# Mutations of a nanobody against a bacterial PD(D/E)XK endonuclease domain-containing protein

The target, a bacterial PD(D/E)XK endonuclease domain-containing protein: MDHHTKTEGDLGVLKAQVDLYTKGYMILLPHTEHAPFDLVIYKNGVFKRVQVKYREVSSKEILEIRFRSVYSNTKGIVSTDVNKDEIDVYCVYCPNTDECYYFNPKKLHNKSLNLRVEIPKNNQLAHIKYASDYREVP

The starting nanobody, numbered sequentially along its chain: QLQLVESGGGLVQAGGSMRLSCAASGSISKSVMGWHRQAPGKQRELVAAILGGFIYYDDSVKGRFTISRDNTKNTVYLQMNSLKVEDTAVYYCARSDTKTFRFAYWGQGTQVTVSS

Modelled complex:
């Protein structure tokens, strides 16, 4: 069954709210739809603007975190970068793990980041980045 | 330099309404604006906050208080309805720094007293 992009995005935002609330954040709820971020959170005197994305695991159990939006319109394929100056936290909800992962967009040097969602049996950790390492708001 | 001036406080009977205003000396459009209150003998607590179209209310005031802002007048408001004696406090307007998003600028406070 196909999910509409809007439905998946809304679920991601709801899941992020639950996860952040459980971690002790106050959530500022949206009253408009015209912001470059989905949530505002507050803890310990600091407000952070959060953009939430919905991402399924690809083949080989890799969660790809993209810092660009890609879509098609009548003029072709369009790619837009995450605006690092208007976002403090980039959150990805993964339905396969039912977890949220958090990134500082200002510390991301590439256009994407690939995370393994499971630790391999041979325990090769040196060059592998794991989704479980990104569970906390940076 | 940046200044916040609260107005609208005073004495009101329980069940009444009151509107607080906070005029800022500069643009508030990219700042978090907030209302805090401090009752006698208690710590200052965040009551409501607004950033763009995103709003927070403390559970004790949900449904009774409304925060809003007018970016053209650089003013934030707190409409307080169905006031209770427990709402008696000094109310402070606060503005965040736009880079760190910490509350960095505070007004002098306005007293709200709710009598039974």
């Amino acid at each position: 069954m196909d999910h509409h992009t809007k439905t998946e995005g809304d679920l991601g935002v709801l899941k992020a709210q639950v996860d952040l609330y459980t971690k002790g954040y106050m959530i500022l709820l949206p009253h408009t739809e015209h912001a470059p971020f989905d949530l505002v959170i507050y803890k310990n005197g600091v407000f952070k603007r959060v953009q939430v994305k919905y991402r399924e695991v690809s083949s080989k159990e890799i969660l790809e975190i993209r810092f660009r939006s890609v879509y098609s319109n009548t003029k072709g394929i369009v790619s837009t970068d995450v605006n690092k100056d208007e976002i403090d936290v980039y959150c990805v909800y993964c339905p396969n793990t039912d977890e949220c992962y958090y990134f500082n967009p200002k510390k991301l040097h590439n256009k994407s980041l690939n995370l393994r969602v499971e630790i391999p049996k041979n325990n090769q950790l040196a060059h592998i980045k794991y989704a479980s390492d990104y569970r906390e708001v940076p | 330099q940046l200044q916040l001036v609260e107005s609208g406080g005073g004495l009101v009977q329980a069940g009444g309404s009151m509107r607080l205003s906070c005029a800022a000396s500069g643009s508030i459009s990219k700042s978090v604006m907030g209302w805090h209150r401090q009752a006698p003998g208690k710590q200052r607590e965040l009551v409501a906050a607004i950033l763009g179209g995103f709003i927070y209310y403390d559970d004790s005031v949900k449904g009774r208080f409304t925060i809003s802002r007018d970016n053209t007048k650089n003013t934030v408001y707190l409409q307080m309805n169905s006031l209770k004696v427990e709402d008696t406090a000094v109310y402070y307007c606060a503005r965040s720094d736009t880079k760190t998003f910490r509350f960095a600028y505070w007004g002098q406070g306005t007293q709200v007293t709710v009598s039974s």

All structures and binding outcomes described here were predicted by computation, and none was measured.

## F101W

In the binder's CDR3, F101 lay against target F47 and R49 and formed a backbone hydrogen bond with F47. Compared with the starting design, the predicted outcome of F101W was a large gain in binding, and this candidate became the reference.

Tryptophan kept the same partners, although binder A49 lost contact with target F47. The larger ring probably covered the neighboring aromatic and arginine side chains more fully.

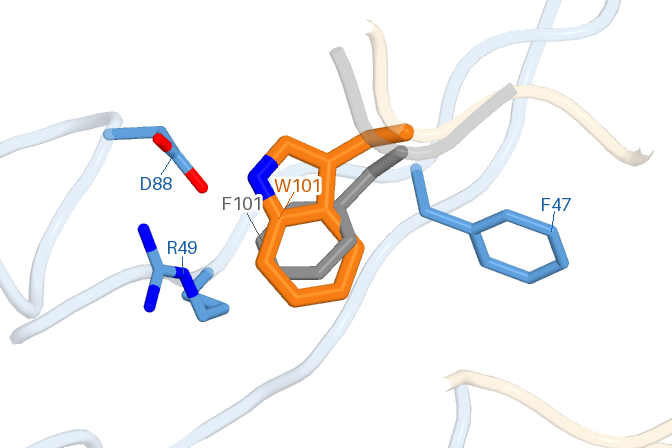
F101W is shown with the old side chain in gray, the new one in orange, and target F47, R49 and D88 in blue. Throughout, dashed lines are the polar contacts of just the one model drawn; the description keeps to bonds found in a majority of the models.

## W101L

Leucine replaced the tryptophan resting on target F47 and R49. The candidate's modelled affinity came out behind that of the reference, so W101 stayed.

Leucine retained both partners and the backbone bond. Elsewhere, binder A49 regained target F47, while binder R102 lost its hydrogen bond to the backbone of target N44. A small, branched side chain seemed a poor substitute for a broad ring.

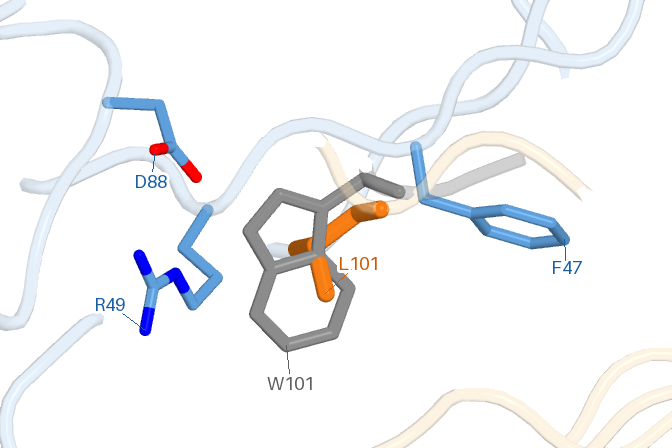
W101L is shown beside target F47, R49 and D88.

## G53Y

G53, in the binder's CDR2, shared a backbone hydrogen bond with target H31. Introducing tyrosine was a predicted setback for binding, and glycine was retained.

The bond survived, and the ring added a contact with target T32. These contacts did not explain the loss, though the loop may have favored a conformation most accessible to glycine.

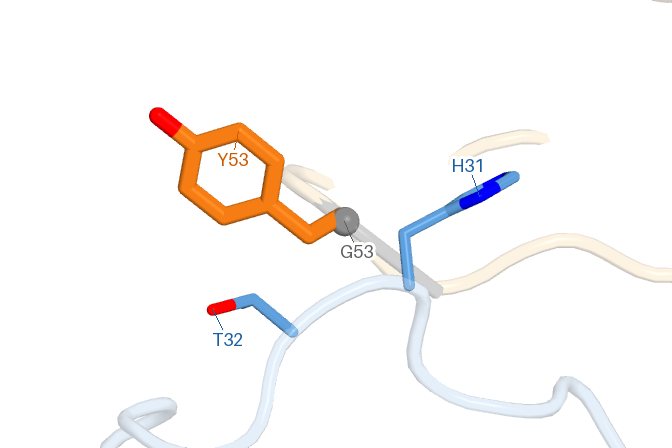
G53Y is shown with target H31 and T32.

## L51F/F103L

Binder L51 touched target V40 and R49, while binder F103 rested on target F47. In computed binding, mutating both was a wash, and the reference stood.

F51 traded the leucine's partners for target F37. L103 kept target F47, reached Y42 and formed a backbone bond with G45. Binder L46 also met target M26, but binder R102 lost its bond to target N44. Gains and losses may have cancelled, although their separate effects were unresolved.

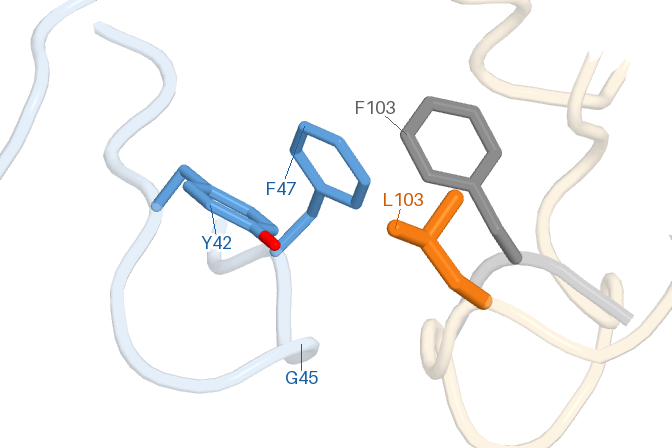
F103L is shown with target Y42, G45 and F47.

## V32A

V32, in the binder's CDR1, leaned on target F47. With alanine there, predicted affinity came out about even with the reference, which remained unchanged.

Alanine still reached target F47, now joined by binder A49 and L51, and binder F103 gained a backbone bond with target G45. Closer packing by the neighbors perhaps made up for the missing methyl groups.

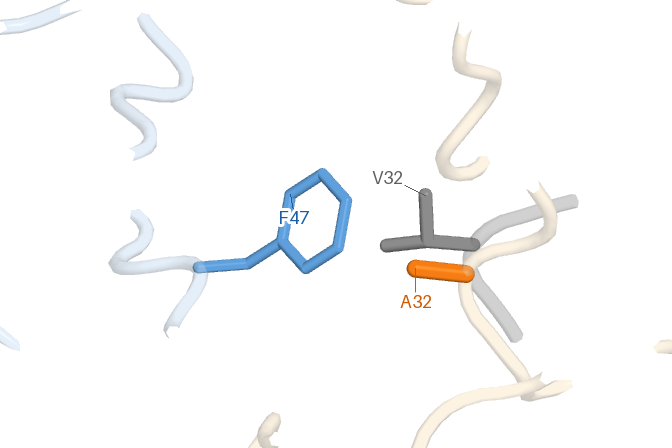
V32A is shown next to target F47.

## G53K

Lysine replaced the binder glycine whose backbone bonded to target H31. This mutation was a large setback for modelled binding and was dropped.

The lysine preserved the bond and touched target T32, so the contacts gave no clear cause. Its positive charge may have added to the cost of giving up glycine's flexibility.

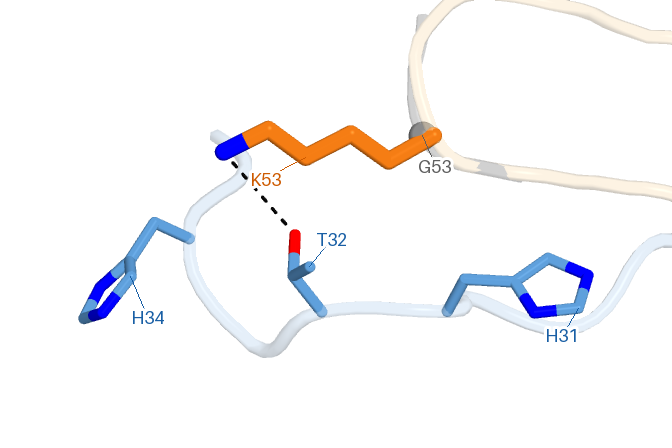
G53K is shown with target H31, T32 and H34.

## G53H

The same glycine, paired through its backbone with target H31, was changed to histidine. The predicted result was a loss of binding relative to the reference, and G53 stayed.

Histidine kept the backbone bond and added a hydrogen bond to target T32. The extra polar contact apparently did not repay the cost of placing a side chain here.

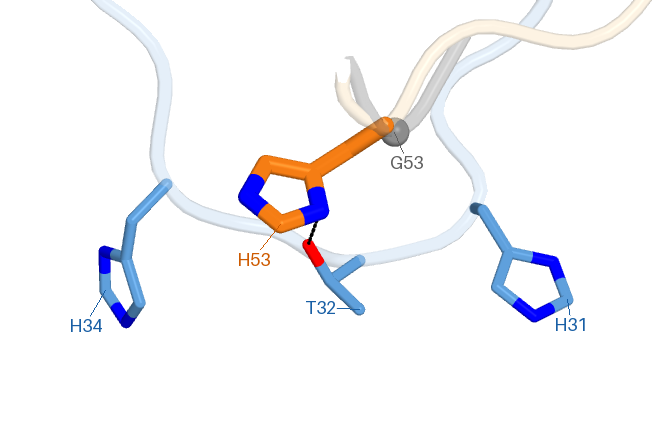
G53H is shown near target H31, T32 and H34.

## W101D

Aspartate replaced binder W101, which covered target F47 and R49 and bonded to the F47 backbone. Computed affinity fell far behind the reference, and the candidate was set aside.

The nanobody adopted a different pose, with D101 forming salt bridges to target K53 and R55 and touching target S69. A short, charged side chain probably could not supply the packing that anchored the original arrangement.

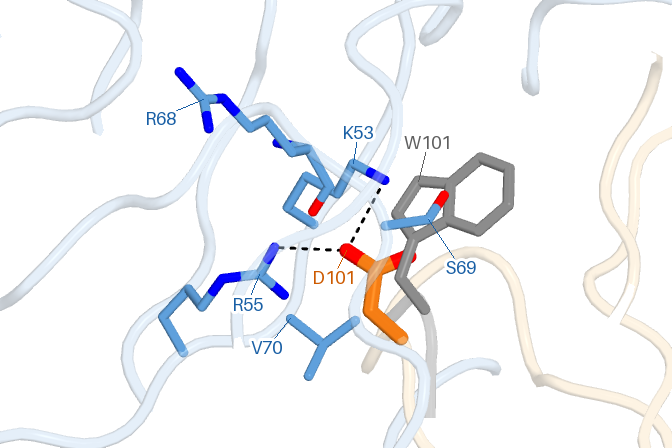
W101D is shown with target K53, R55, R68, S69 and V70, with the old binder superimposed on the new pose.

## I55F/F103Y

Binder I55 made a backbone bond with target L29 and lay against H31, while binder F103 contacted target F47. Enlarging both was a major setback for predicted binding, and neither mutation was kept.

The complex could not be modelled reliably, leaving no new contacts to interpret. Crowding was plausible at either position, but neither could be singled out.

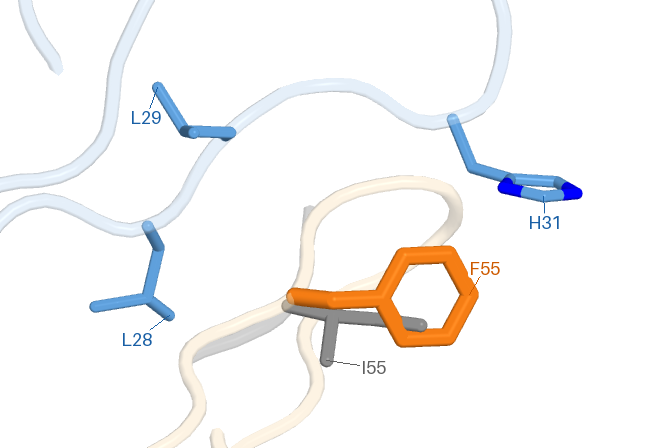
I55F is shown with target L28, L29 and H31.

## V32A/L51F

In the reference, V32 touched target F47, and L51 touched target V40 and R49. The computed outcome of mutating them together was a gain in binding. This candidate, V32A/L51F/F101W, became the reference.

A32 stayed on target F47, and F51 spanned target V40, F47 and R49. Binder A49 regained target F47 and binder F103 bonded to the backbone of target G45, while binder R102 lost its bond to target N44. Since V32A alone had been neutral, the new ring probably contributed, perhaps using room left by alanine. With V32 and L103 present, it had instead met target F37.

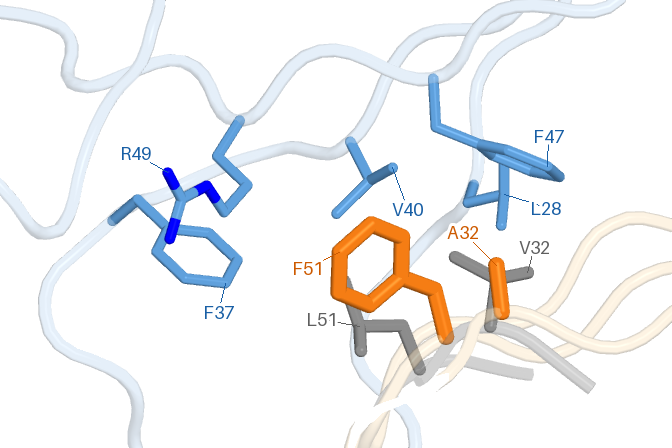
V32A/L51F is shown with target L28, F37, V40, F47 and R49.

## W101M/R102L

Binder W101 lay across target F47 and R49, and its neighbor R102 touched target V46. The double mutant's predicted affinity came out far behind the reference, so both original residues stayed.

M101 kept its packing and backbone bond with target F47 but lost R49, while L102 shifted to target G45. Reduced coverage at position 101 fitted the earlier results, although removing the arginine may also have mattered.

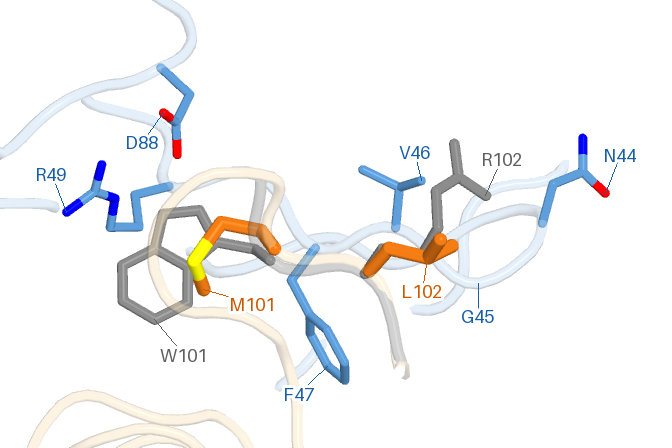
W101M/R102L is shown with target N44, G45, V46, F47, R49 and D88.

## F54Q

Binder F54 nestled among target L28, L29, P30, A35, F37, D38, L39 and V40. Introducing glutamine was a severe setback for computed binding, and phenylalanine was retained.

No dependable placement of the nanobody emerged. A polar amide was probably ill suited to this largely hydrophobic pocket, where it would shed water with little compensation.

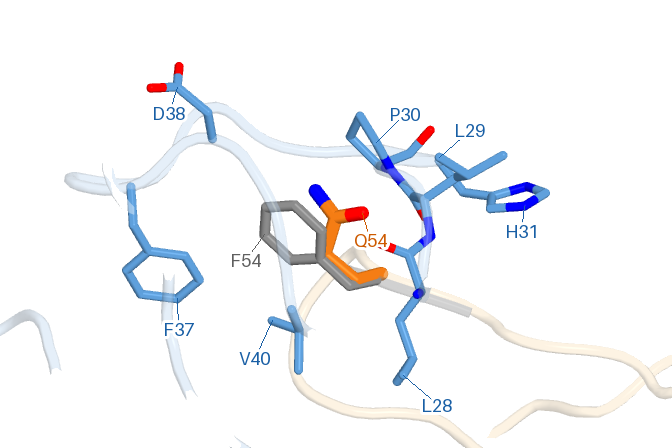
F54Q is superimposed on the earlier design's pose, with target L28, L29, P30, H31, F37, D38 and V40.

## R102W

Tryptophan replaced binder R102, which rested against target V46. The predicted outcome was a large loss of binding, leaving the reference in place.

The modelled complex was too uncertain for its contacts to explain why. A rigid, bulky ring may have fitted poorly where a flexible, charged chain could lie along the surface and still reach water.

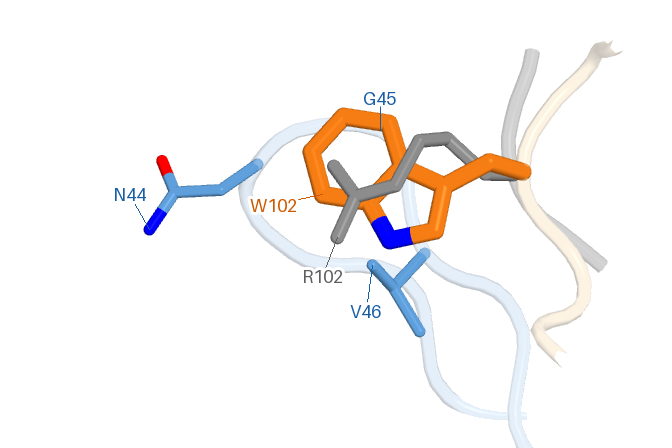
R102W is shown beside target N44, G45 and V46.

## G53D/F54A

Binder G53 bonded to the backbone of target H31, and binder F54 filled the adjoining hydrophobic pocket. With both mutated, modelled affinity trailed the reference, and the pair was dropped.

D53 kept the backbone bond, touched target P30 and hydrogen-bonded to T32. A54 retained target L28, L29, P30, F37 and V40 but lost A35, D38 and L39. Binder R102 recovered its bond to target N44. An underfilled pocket, the loss of glycine or both could have been responsible.

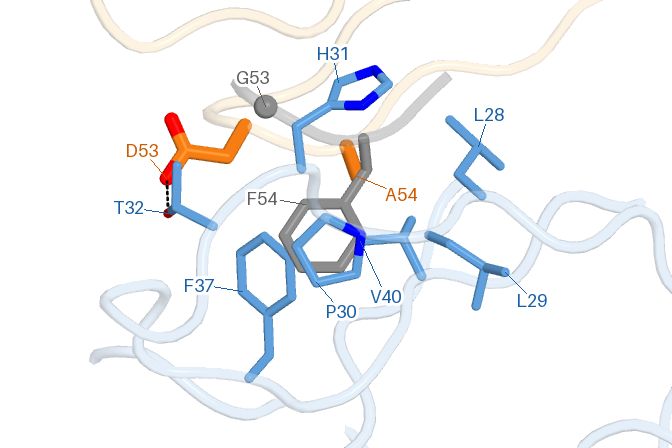
G53D/F54A is shown with target L28, L29, P30, H31, T32, F37 and V40.

## A32M/I55H

Binder A32 contacted target F47, while binder I55 touched target H31 and bonded to the backbone of L29. Together, the mutations were a large setback for predicted binding and were not carried forward.

No reliable bound arrangement was found. Methionine might have crowded binder F51, or histidine might have been a poor replacement for the nonpolar, strand-favoring isoleucine.

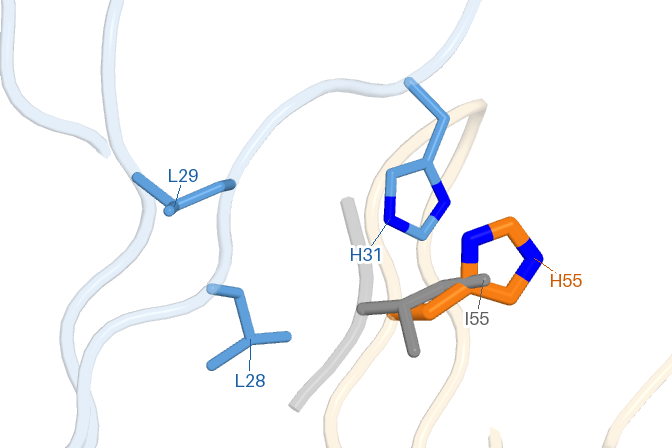
I55H is shown with target L28, L29 and H31.

## F103L

In the current reference, F103 lay against target Y42 and F47 and shared a backbone bond with G45. The computed outcome of introducing leucine was a gain in binding, and this candidate became the reference.

L103 preserved those interactions and also fitted against target G45. The smaller side chain probably settled more snugly, a benefit that had not been evident when it accompanied L51F with V32 still present.

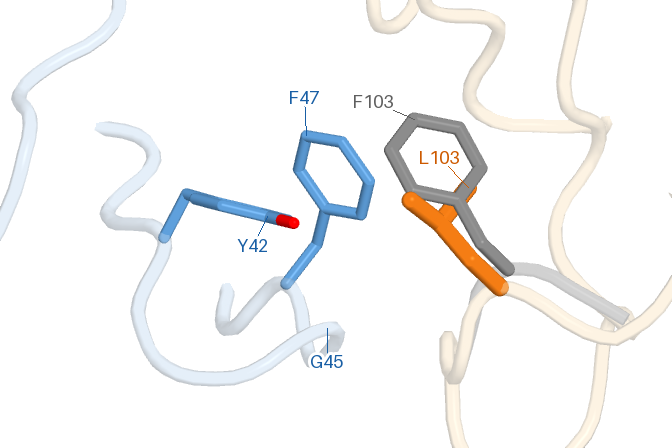
F103L is shown against target Y42, G45 and F47.

## V32A/L51F/F101W/F103L and the target's preferences

The best design overall carried these four mutations and was predicted to bind far better than the start, with a confidently modelled interface.

Its sequence: QLQLVESGGGLVQAGGSMRLSCAASGSISKSAMGWHRQAPGKQRELVAAIFGGFIYYDDSVKGRFTISRDNTKNTVYLQMNSLKVEDTAVYYCARSDTKTWRLAYWGQGTQVTVSS

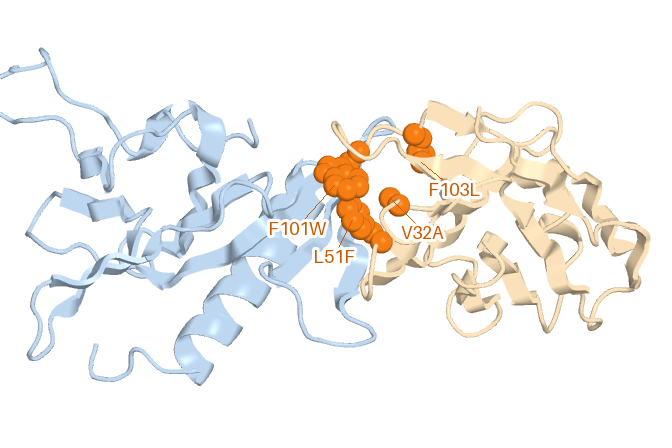
The whole final complex is shown with the target in pale blue, the binder in pale orange, and side chains that differ from the start as orange spheres.

The predictions favored close hydrophobic packing around target F47. On the binder, that meant a broad tryptophan at 101 across target F47 and R49, phenylalanine at 51 paired with a small alanine at 32, and, in that setting, leucine at 103. Binder F54 filled the pocket lined by target L28, P30, F37 and V40, while binder L46, A49 and Y56 supplied further packing but were never varied. Backbone hydrogen bonds joined binder positions 53, 55, 101 and 103 to target H31, L29, F47 and G45, respectively.

The predictions also favored keeping the binder's glycine at 53 and flexible arginine at 102. Isoleucine remained the safer choice at 55, though it was only ever replaced alongside another mutation. They disfavored non-aromatic replacements at 101, a polar amide at 54, a bulky ring at 102, and giving up G53 for an extra contact with target T32.